Design review of a minibinder against ADP-ribosyl-(dinitrogen reductase) hydrolase

The target was ADP-ribosyl-(dinitrogen reductase) hydrolase from Burkholderiales.

Target sequence, possibly a single domain of the protein: MLVISEKIRQKIGDPSHGSVTDREVRECFLNRCGRVVCDDREEHRTDPATVWFVAETHVGRLLKIVYVEDEENIYLKTAYPATKTIQDIFDLHGN

Starting binder sequence: GRKIRLDLKTGKVEISDSEKPDASVKKAIKLAKLWGELIAELIASLKSERARREFFEKTRRNLEKLLSYRGVEAKVHINEEAIEITILN

In silico complex, binder last:
């Protein structure tokens, strides 16, 4: 199941964070290519690992989606518009 | 091949060879459940039968691609009633 807590929903929906809706996040999960990047650049990795991807909403808005996943659920950690730099990192390092 | 059917109304999953699902079947079940949730949330806002048909076709292709990326070669059928996944490998 995809879990978006009320705290996360309020954070990503804040205009200062990019005004990302619950619906837009769900569209991105449908549209993802399957590649992810580990959000841990050093040995301080979470367990389960935090990962992210870039995908389009149905109207073409590019978002970075950050989540963790266990056996049963995907937990959204954050989402915001993907900058050019984020897109380039995803294109280069996505697995 | 091994087959999985998720009923979109009930969320119930049936598998054709039920004693011990392997890793590929488990991945397919997890993704089918996610796709069912996403379809349920998104389809109600689609305005026309054309938009719904295009949505189902895109969603089917994306599930096949994602499964393939995860090492599961599968054929997917999706309609208003069910998601059906046939694992080919």
């Amino acid at each position: 199941m995809l879990v978006i807590s009320e705290k996360i929903r309020q954070k990503i929906g804040d205009p200062s964070h990019g005004s990302v809706t619950d619906r837009e996040v769900r569209e991105c999960f449908l549209n993802r290519c399957g590649r992810v990047v580990c959000d841990d650049r050093e040995e301080h990795r979470t367990d389960p690992a935090t990962v992210w991807f870039v995908a389009e909403t149905h109207v073409g808005r590019l978002l970075k989606i950050v989540y963790v996943e266990d056996e049963e659920n995907i937990y959204l950690k954050t989402a915001y518009p993907a900058t050019k730099t984020i897109q380039d990192i995803f294109d280069l390092h996505g697995n | 091949g091994r087959k999985i059917r998720l009923d979109l109304k009930t969320g119930k999953v049936e598998i054709s060879d039920s004693e011990k699902p392997d890793a590929s079947v488990k991945k397919a079940i997890k993704l089918a459940k996610l796709w069912g949730e996403l379809i349920a949330e998104l389809i109600a806002s689609l305005k026309s039968e054309r938009a719904r048909r295009e949505f189902f076709e895109k969603t089917r292709r994306n599930l096949e691609k994602l499964l393939s990326y995860r090492g599961v070669e599968a054929k997917v059928h999706i309609n208003e009633e069910a998601i059906e996944i046939t694992i080919l490998n």

All structures and binding effects described here, however plausible, were computed and not measured.

The first trial put arginine in place of Glu37, aspartate in place of Glu41 and glutamine in place of Leu42 on the binder's first helix, and came out far behind in the prediction. All three original residues had touched target Arg26, Glu37 through a salt bridge, and the variant could not be placed reliably. Reversing the charge beside that arginine may have hurt, but the swaps were not separated. The starting design remained the parent sequence, the best so far and the basis for the next trial.

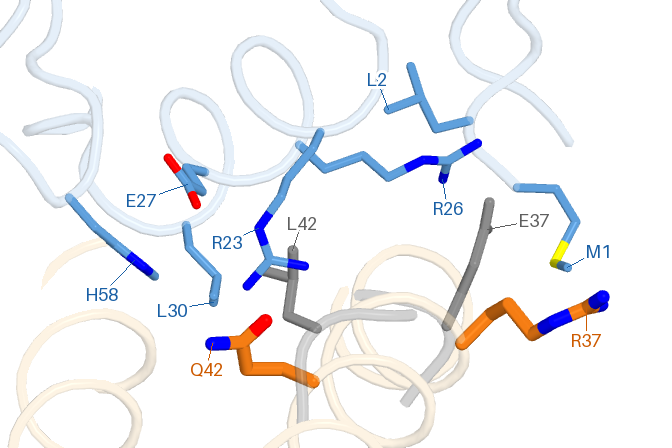
Glutamine in place of binder Leu42 and arginine in place of Glu37, laid onto the earlier pose, with old side chains gray, new ones orange and target residues including Arg23, Arg26 and Leu30 blue. These views use one predicted model apiece and draw its polar contacts as dashes; only those that persist from model to model count as bonds in the text.

Asparagine in place of Leu38, on the same binder helix, was a predicted loss and was dropped. Leucine had rested against target Arg26, Phe29 and Leu30. Asparagine added a hydrogen bond to Arg26 but no longer reached Phe29, and binder Leu42 parted from target Leu30. In this background, the polar bond apparently did not repay the lost nonpolar contact.

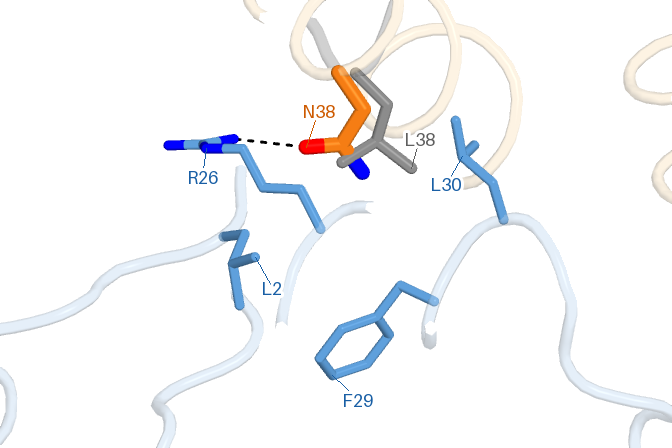
Asparagine in place of binder Leu38, with target Arg26, Phe29 and Leu30.

Next the binder took phenylalanine in place of Leu34, valine in place of Leu46 and arginine in place of Lys58, for a large predicted gain. On the first helix, Leu34 had only grazed the target, whereas the larger ring lay against nonpolar target Leu2, Phe29 and Ile74. On the second helix, Arg58 settled against target His58, which lysine had hardly reached. Loop position 46 made no lasting contact either way, and binder Leu42 lost its backbone hydrogen bond to target Arg23. Fuller packing was a plausible cause, though no single swap could be credited. All three entered the parent sequence.

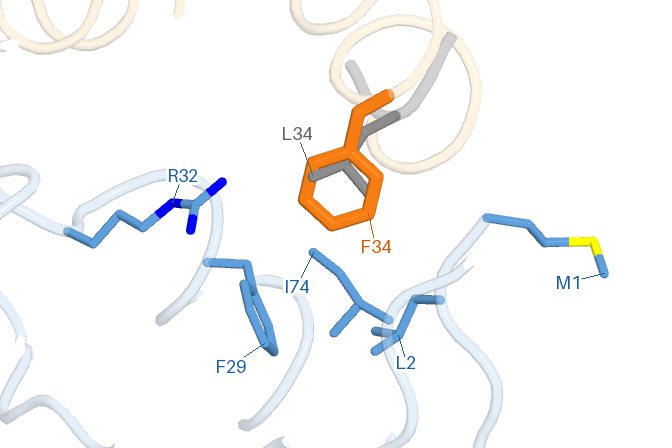
Phenylalanine in place of binder Leu34, with target Leu2, Phe29 and Ile74.

Valine in place of binder Leu42 was computed to be strongly unfavorable. Leucine had spanned Arg23, Arg26, Glu27 and Leu30 along a target helix, while valine touched only Glu27. The shorter side chain probably lacked the reach to cover this surface.

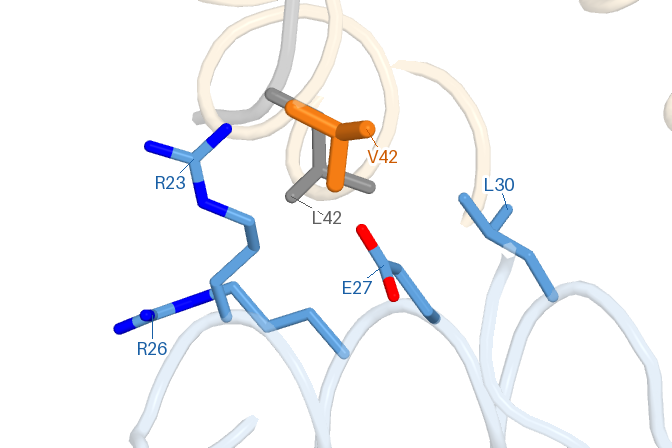
Valine in place of binder Leu42, with target Arg23, Arg26, Glu27 and Leu30.

With phenylalanine in place of Lys30 on its first helix, the binder was much less likely to bind, by the model. Lysine had formed a salt bridge with target Glu69. The ring instead met target Met1, Glu69, Glu71, Glu72 and Ile74, while binder Leu42 lost target Arg23 and binder Asn62 lost a hydrogen bond to target Asn31. This acidic patch seemed to prefer a positive charge to broader contact.

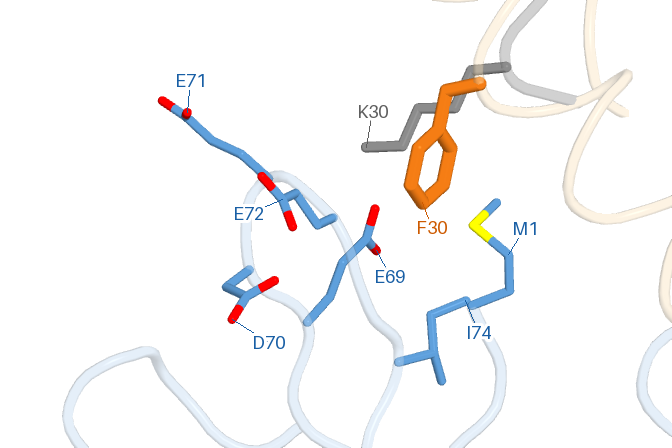
Phenylalanine in place of binder Lys30, with target Met1, Glu69, Glu71, Glu72 and Ile74.

Leucine in place of binder Arg58 came out behind in the prediction. Arginine had leaned on target His58, which leucine merely brushed, and a new contact between binder Thr59 and target Leu30 did not compensate. Arginine's length and flat end group may have suited the histidine ring.

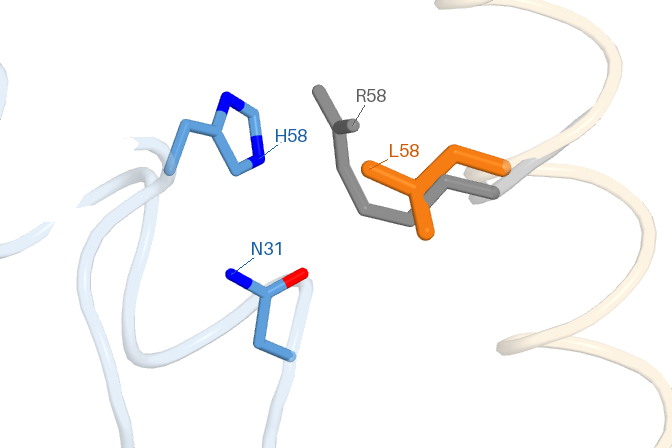
Leucine in place of binder Arg58, with target Asn31 and His58.

Glutamine in place of binder Leu42, now on its own, brought a large predicted loss. It kept leucine's contacts with target Glu27 and Leu30 and hydrogen-bonded to target His58 and the Arg26 backbone, but gave up the packing against Arg23 and Arg26. Other contacts appeared elsewhere, while the bond from binder Asn62 to target Asn31 disappeared. Burying an amide costs it its water, which the new bonds may not have repaid.

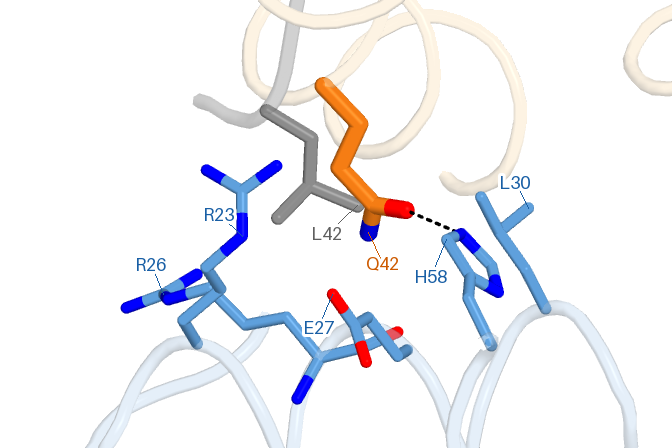
Glutamine in place of binder Leu42, with target Arg26, Glu27, Leu30 and His58.

A trial combining valine in place of binder Glu41, valine in place of Leu66 and serine in place of Tyr69 fell far behind in the prediction. Val41 still touched target Arg26, without the complementary charge, and position 66 stayed at the fringe of the interface. Tyr69, on the second helix, had covered target Gly34, Arg35 and Asn95 and hydrogen-bonded to the Asn95 backbone, whereas serine kept only Gly34. That was the most visible loss, but any of the swaps could have contributed.

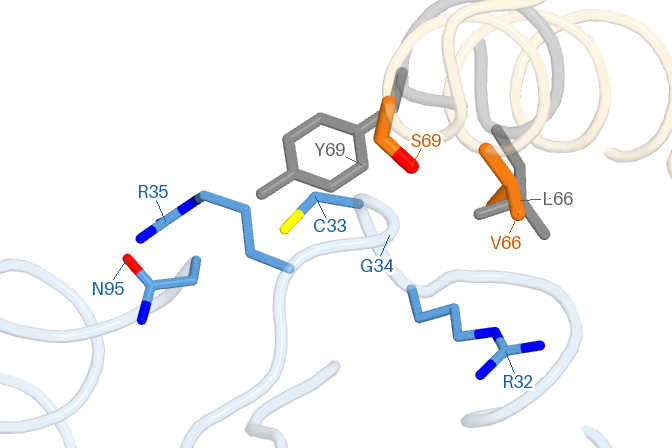
Serine in place of binder Tyr69 and valine in place of Leu66, with target Arg32, Gly34, Arg35 and Asn95.

Proline in place of binder Glu37 was computed to be highly unfavorable. Glutamate had touched target Met1 and hydrogen-bonded to the backbone of target Leu2, and the variant yielded no dependable complex. Proline's side chain could not supply that bond and probably distorted the helix too.

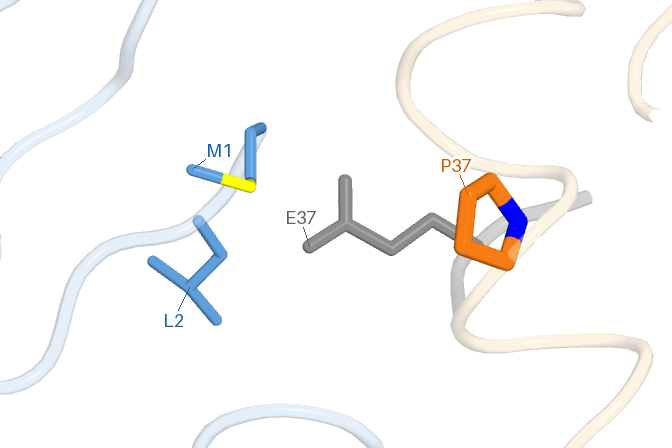
Proline in place of binder Glu37, laid onto the earlier pose, with target Met1 and Leu2.

Tyrosine in place of Trp35, on the binder's first helix, came out ahead in the prediction. Like tryptophan it lay against target Leu30, but it also hydrogen-bonded to that residue's backbone, and binder Phe34 gained contact with target Met1. An aromatic ring with a well-placed hydroxyl seemed the better fit, and the swap joined the parent sequence.

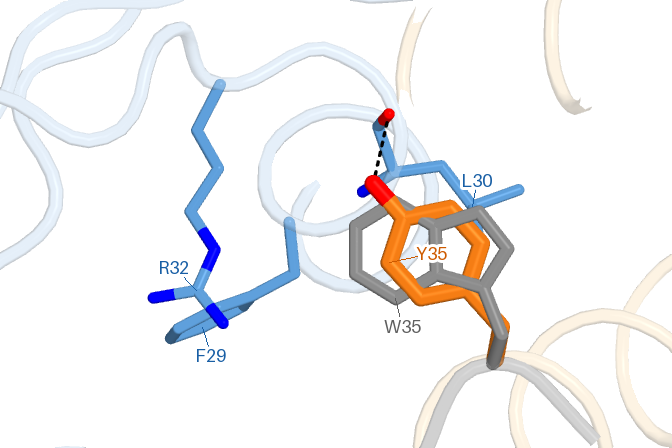
Tyrosine in place of binder Trp35, with target Phe29, Leu30 and Arg32.

Valine in place of binder Leu42, tried on this new parent sequence, was again a large predicted loss. Leucine had still spanned target Arg23, Arg26, Glu27 and Leu30, and this time the variant's position on the target was uncertain altogether, consistent with a need for leucine's reach.

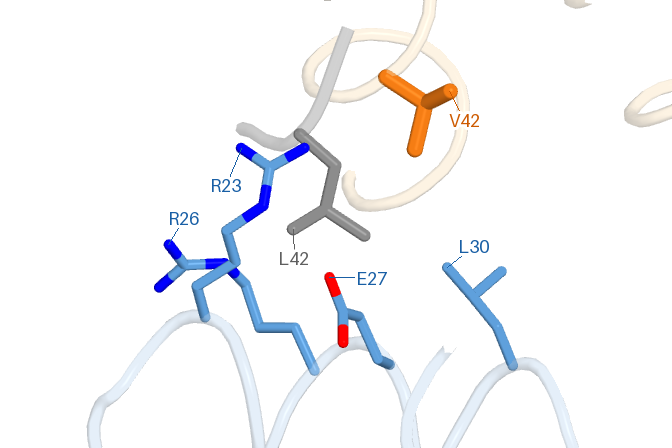
Valine in place of binder Leu42, beside target Arg23, Arg26, Glu27 and Leu30.

Combining phenylalanine in place of Lys30, valine in place of Leu42 and serine in place of Tyr69 left the binder far less likely to bind, by the model. The original residues had supplied the salt bridge to target Glu69, the cover over the target helix and the contacts around target Gly34. No trustworthy arrangement emerged, so the loss could not be apportioned, although the first two swaps had each been predicted losses alone.

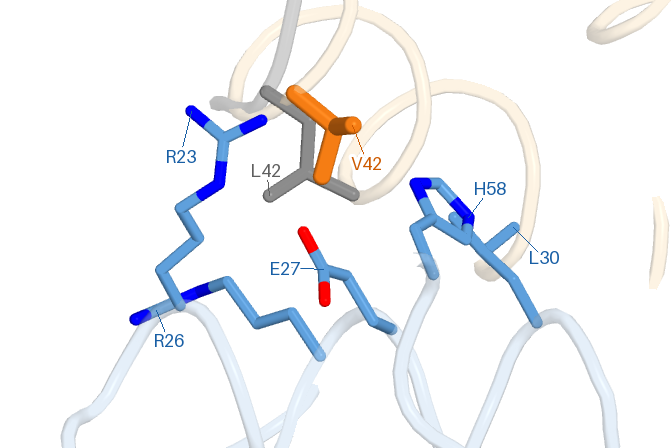
Valine in place of binder Leu42, with target Arg23, Arg26, Glu27, Leu30 and His58.

Asparagine in place of binder Leu38 returned, and this time it was a predicted gain and entered the parent sequence. As before, it traded contact with target Phe29 for a hydrogen bond to target Arg26. Binder Leu42 now regained its backbone hydrogen bond to target Arg23, although binder Leu42, Phe55 and Asn62 all lost interactions with target Leu30. The contacts did not clearly explain the reversal. Since the earlier attempt the binder had acquired Phe34, Tyr35, Val46 and Arg58, and one possibility was that Phe34, by covering target Phe29, had made the leucine dispensable.

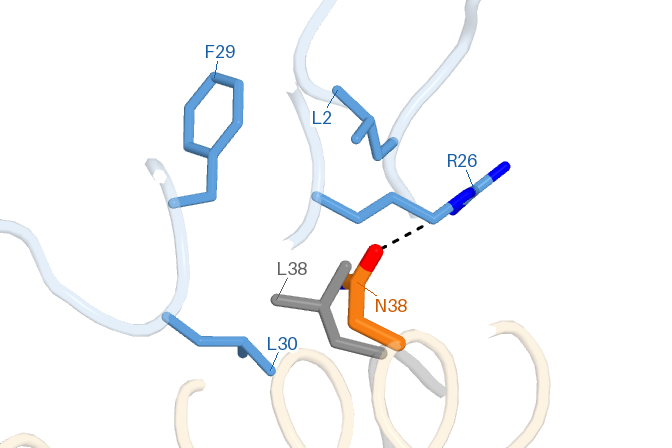
Asparagine in place of binder Leu38, with target Leu2, Arg26, Phe29 and Leu30.

Valine in place of Leu66, on the binder's second helix, was computed to be very unfavorable. Leucine had only skimmed target Arg32, Cys33 and Gly34, while valine made steady contact with Arg32. Some earlier interactions returned, including the salt bridge from binder Glu37 to target Arg26, but binder Tyr35 lost its hydrogen bond to the backbone of target Leu30. That may have mattered, yet the contacts did not account for so large a drop.

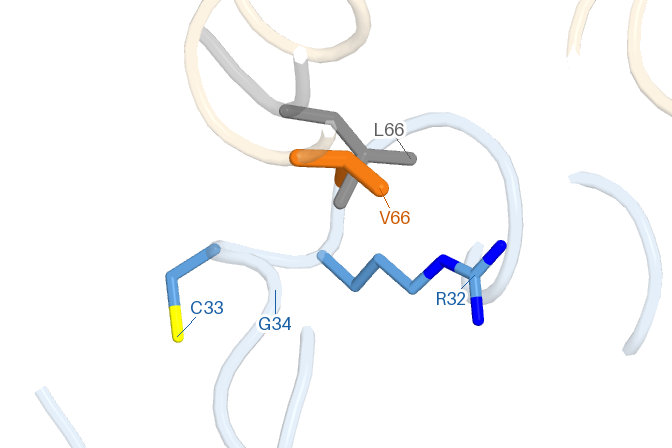
Valine in place of binder Leu66, with target Arg32, Cys33 and Gly34.

Threonine in place of binder Asn38, serine in place of Tyr69 and glutamate in place of Arg70 together came out far behind in the prediction. Threonine stayed against target Arg26 and Leu30 without the hydrogen bond. Serine exchanged the ring's contacts with target Gly34 and Arg35 for a bond to the backbone of target Cys33. Glutamate removed a like charge near target Arg32 but found no steady partner, and binder Glu37 lost its bond to target Leu2. Any relief of repulsion was apparently outweighed.

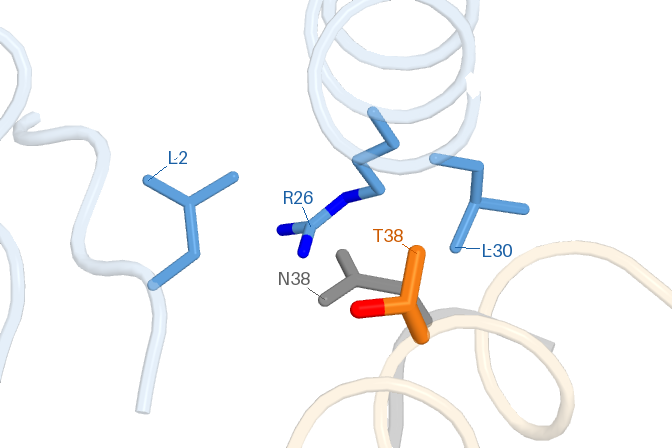
Threonine in place of binder Asn38, with target Leu2, Arg26 and Leu30.

Leucine in place of binder Tyr35 gave a large predicted loss. Tyrosine had both touched target Leu30 and bonded to its backbone, and the variant could not be positioned with confidence. Leucine lacked the aromatic surface shared by tyrosine and tryptophan, as well as the hydroxyl, and either absence may have counted.

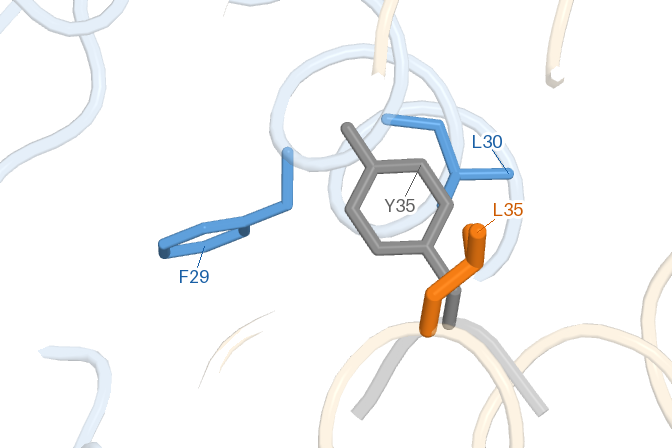
Leucine in place of binder Tyr35, with target Phe29 and Leu30.

The best design overall carried Phe34, Tyr35, Asn38, Val46 and Arg58. It came out far ahead of the start in the prediction, with a confidently modelled interface.

Final binder sequence: GRKIRLDLKTGKVEISDSEKPDASVKKAIKLAKFYGENIAELIASVKSERARREFFERTRRNLEKLLSYRGVEAKVHINEEAIEITILN

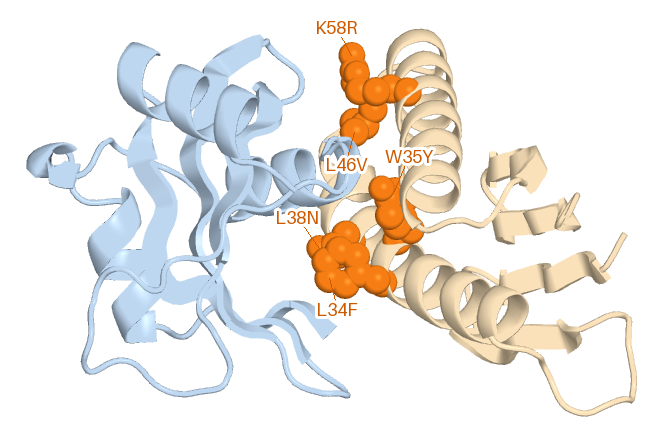
The whole final complex, with the target pale blue, the binder pale orange and side chains that differ from the start as orange spheres.

The predictions favored an interface carried mainly by the binder's first helix. They preferred a positive charge at position 30 facing target Glu69, an aromatic ring at 35 (best as tyrosine) against target Leu30, and leucine at 42 along target Arg23, Arg26 and Glu27. Phenylalanine at 34, over target Leu2, Phe29 and Ile74, belonged to the largest predicted gain but was never tried alone. The best design kept glutamate at 37, by target Met1 and Leu2, and at 41, by target Arg26. Asparagine at 38 was favored only in the later background, so that choice depended on the rest of the binder.

On the second helix, the predictions favored arginine at 58 against target His58 and leucine at 66, despite its slight contact. Tyrosine at 69, over target Gly34 and Arg35, looked worth keeping, though it was only ever replaced alongside other swaps. The predictions argued against phenylalanine at 30, leucine at 35 or 58, proline at 37, valine or glutamine at 42 and valine at 66, even where such swaps added contacts.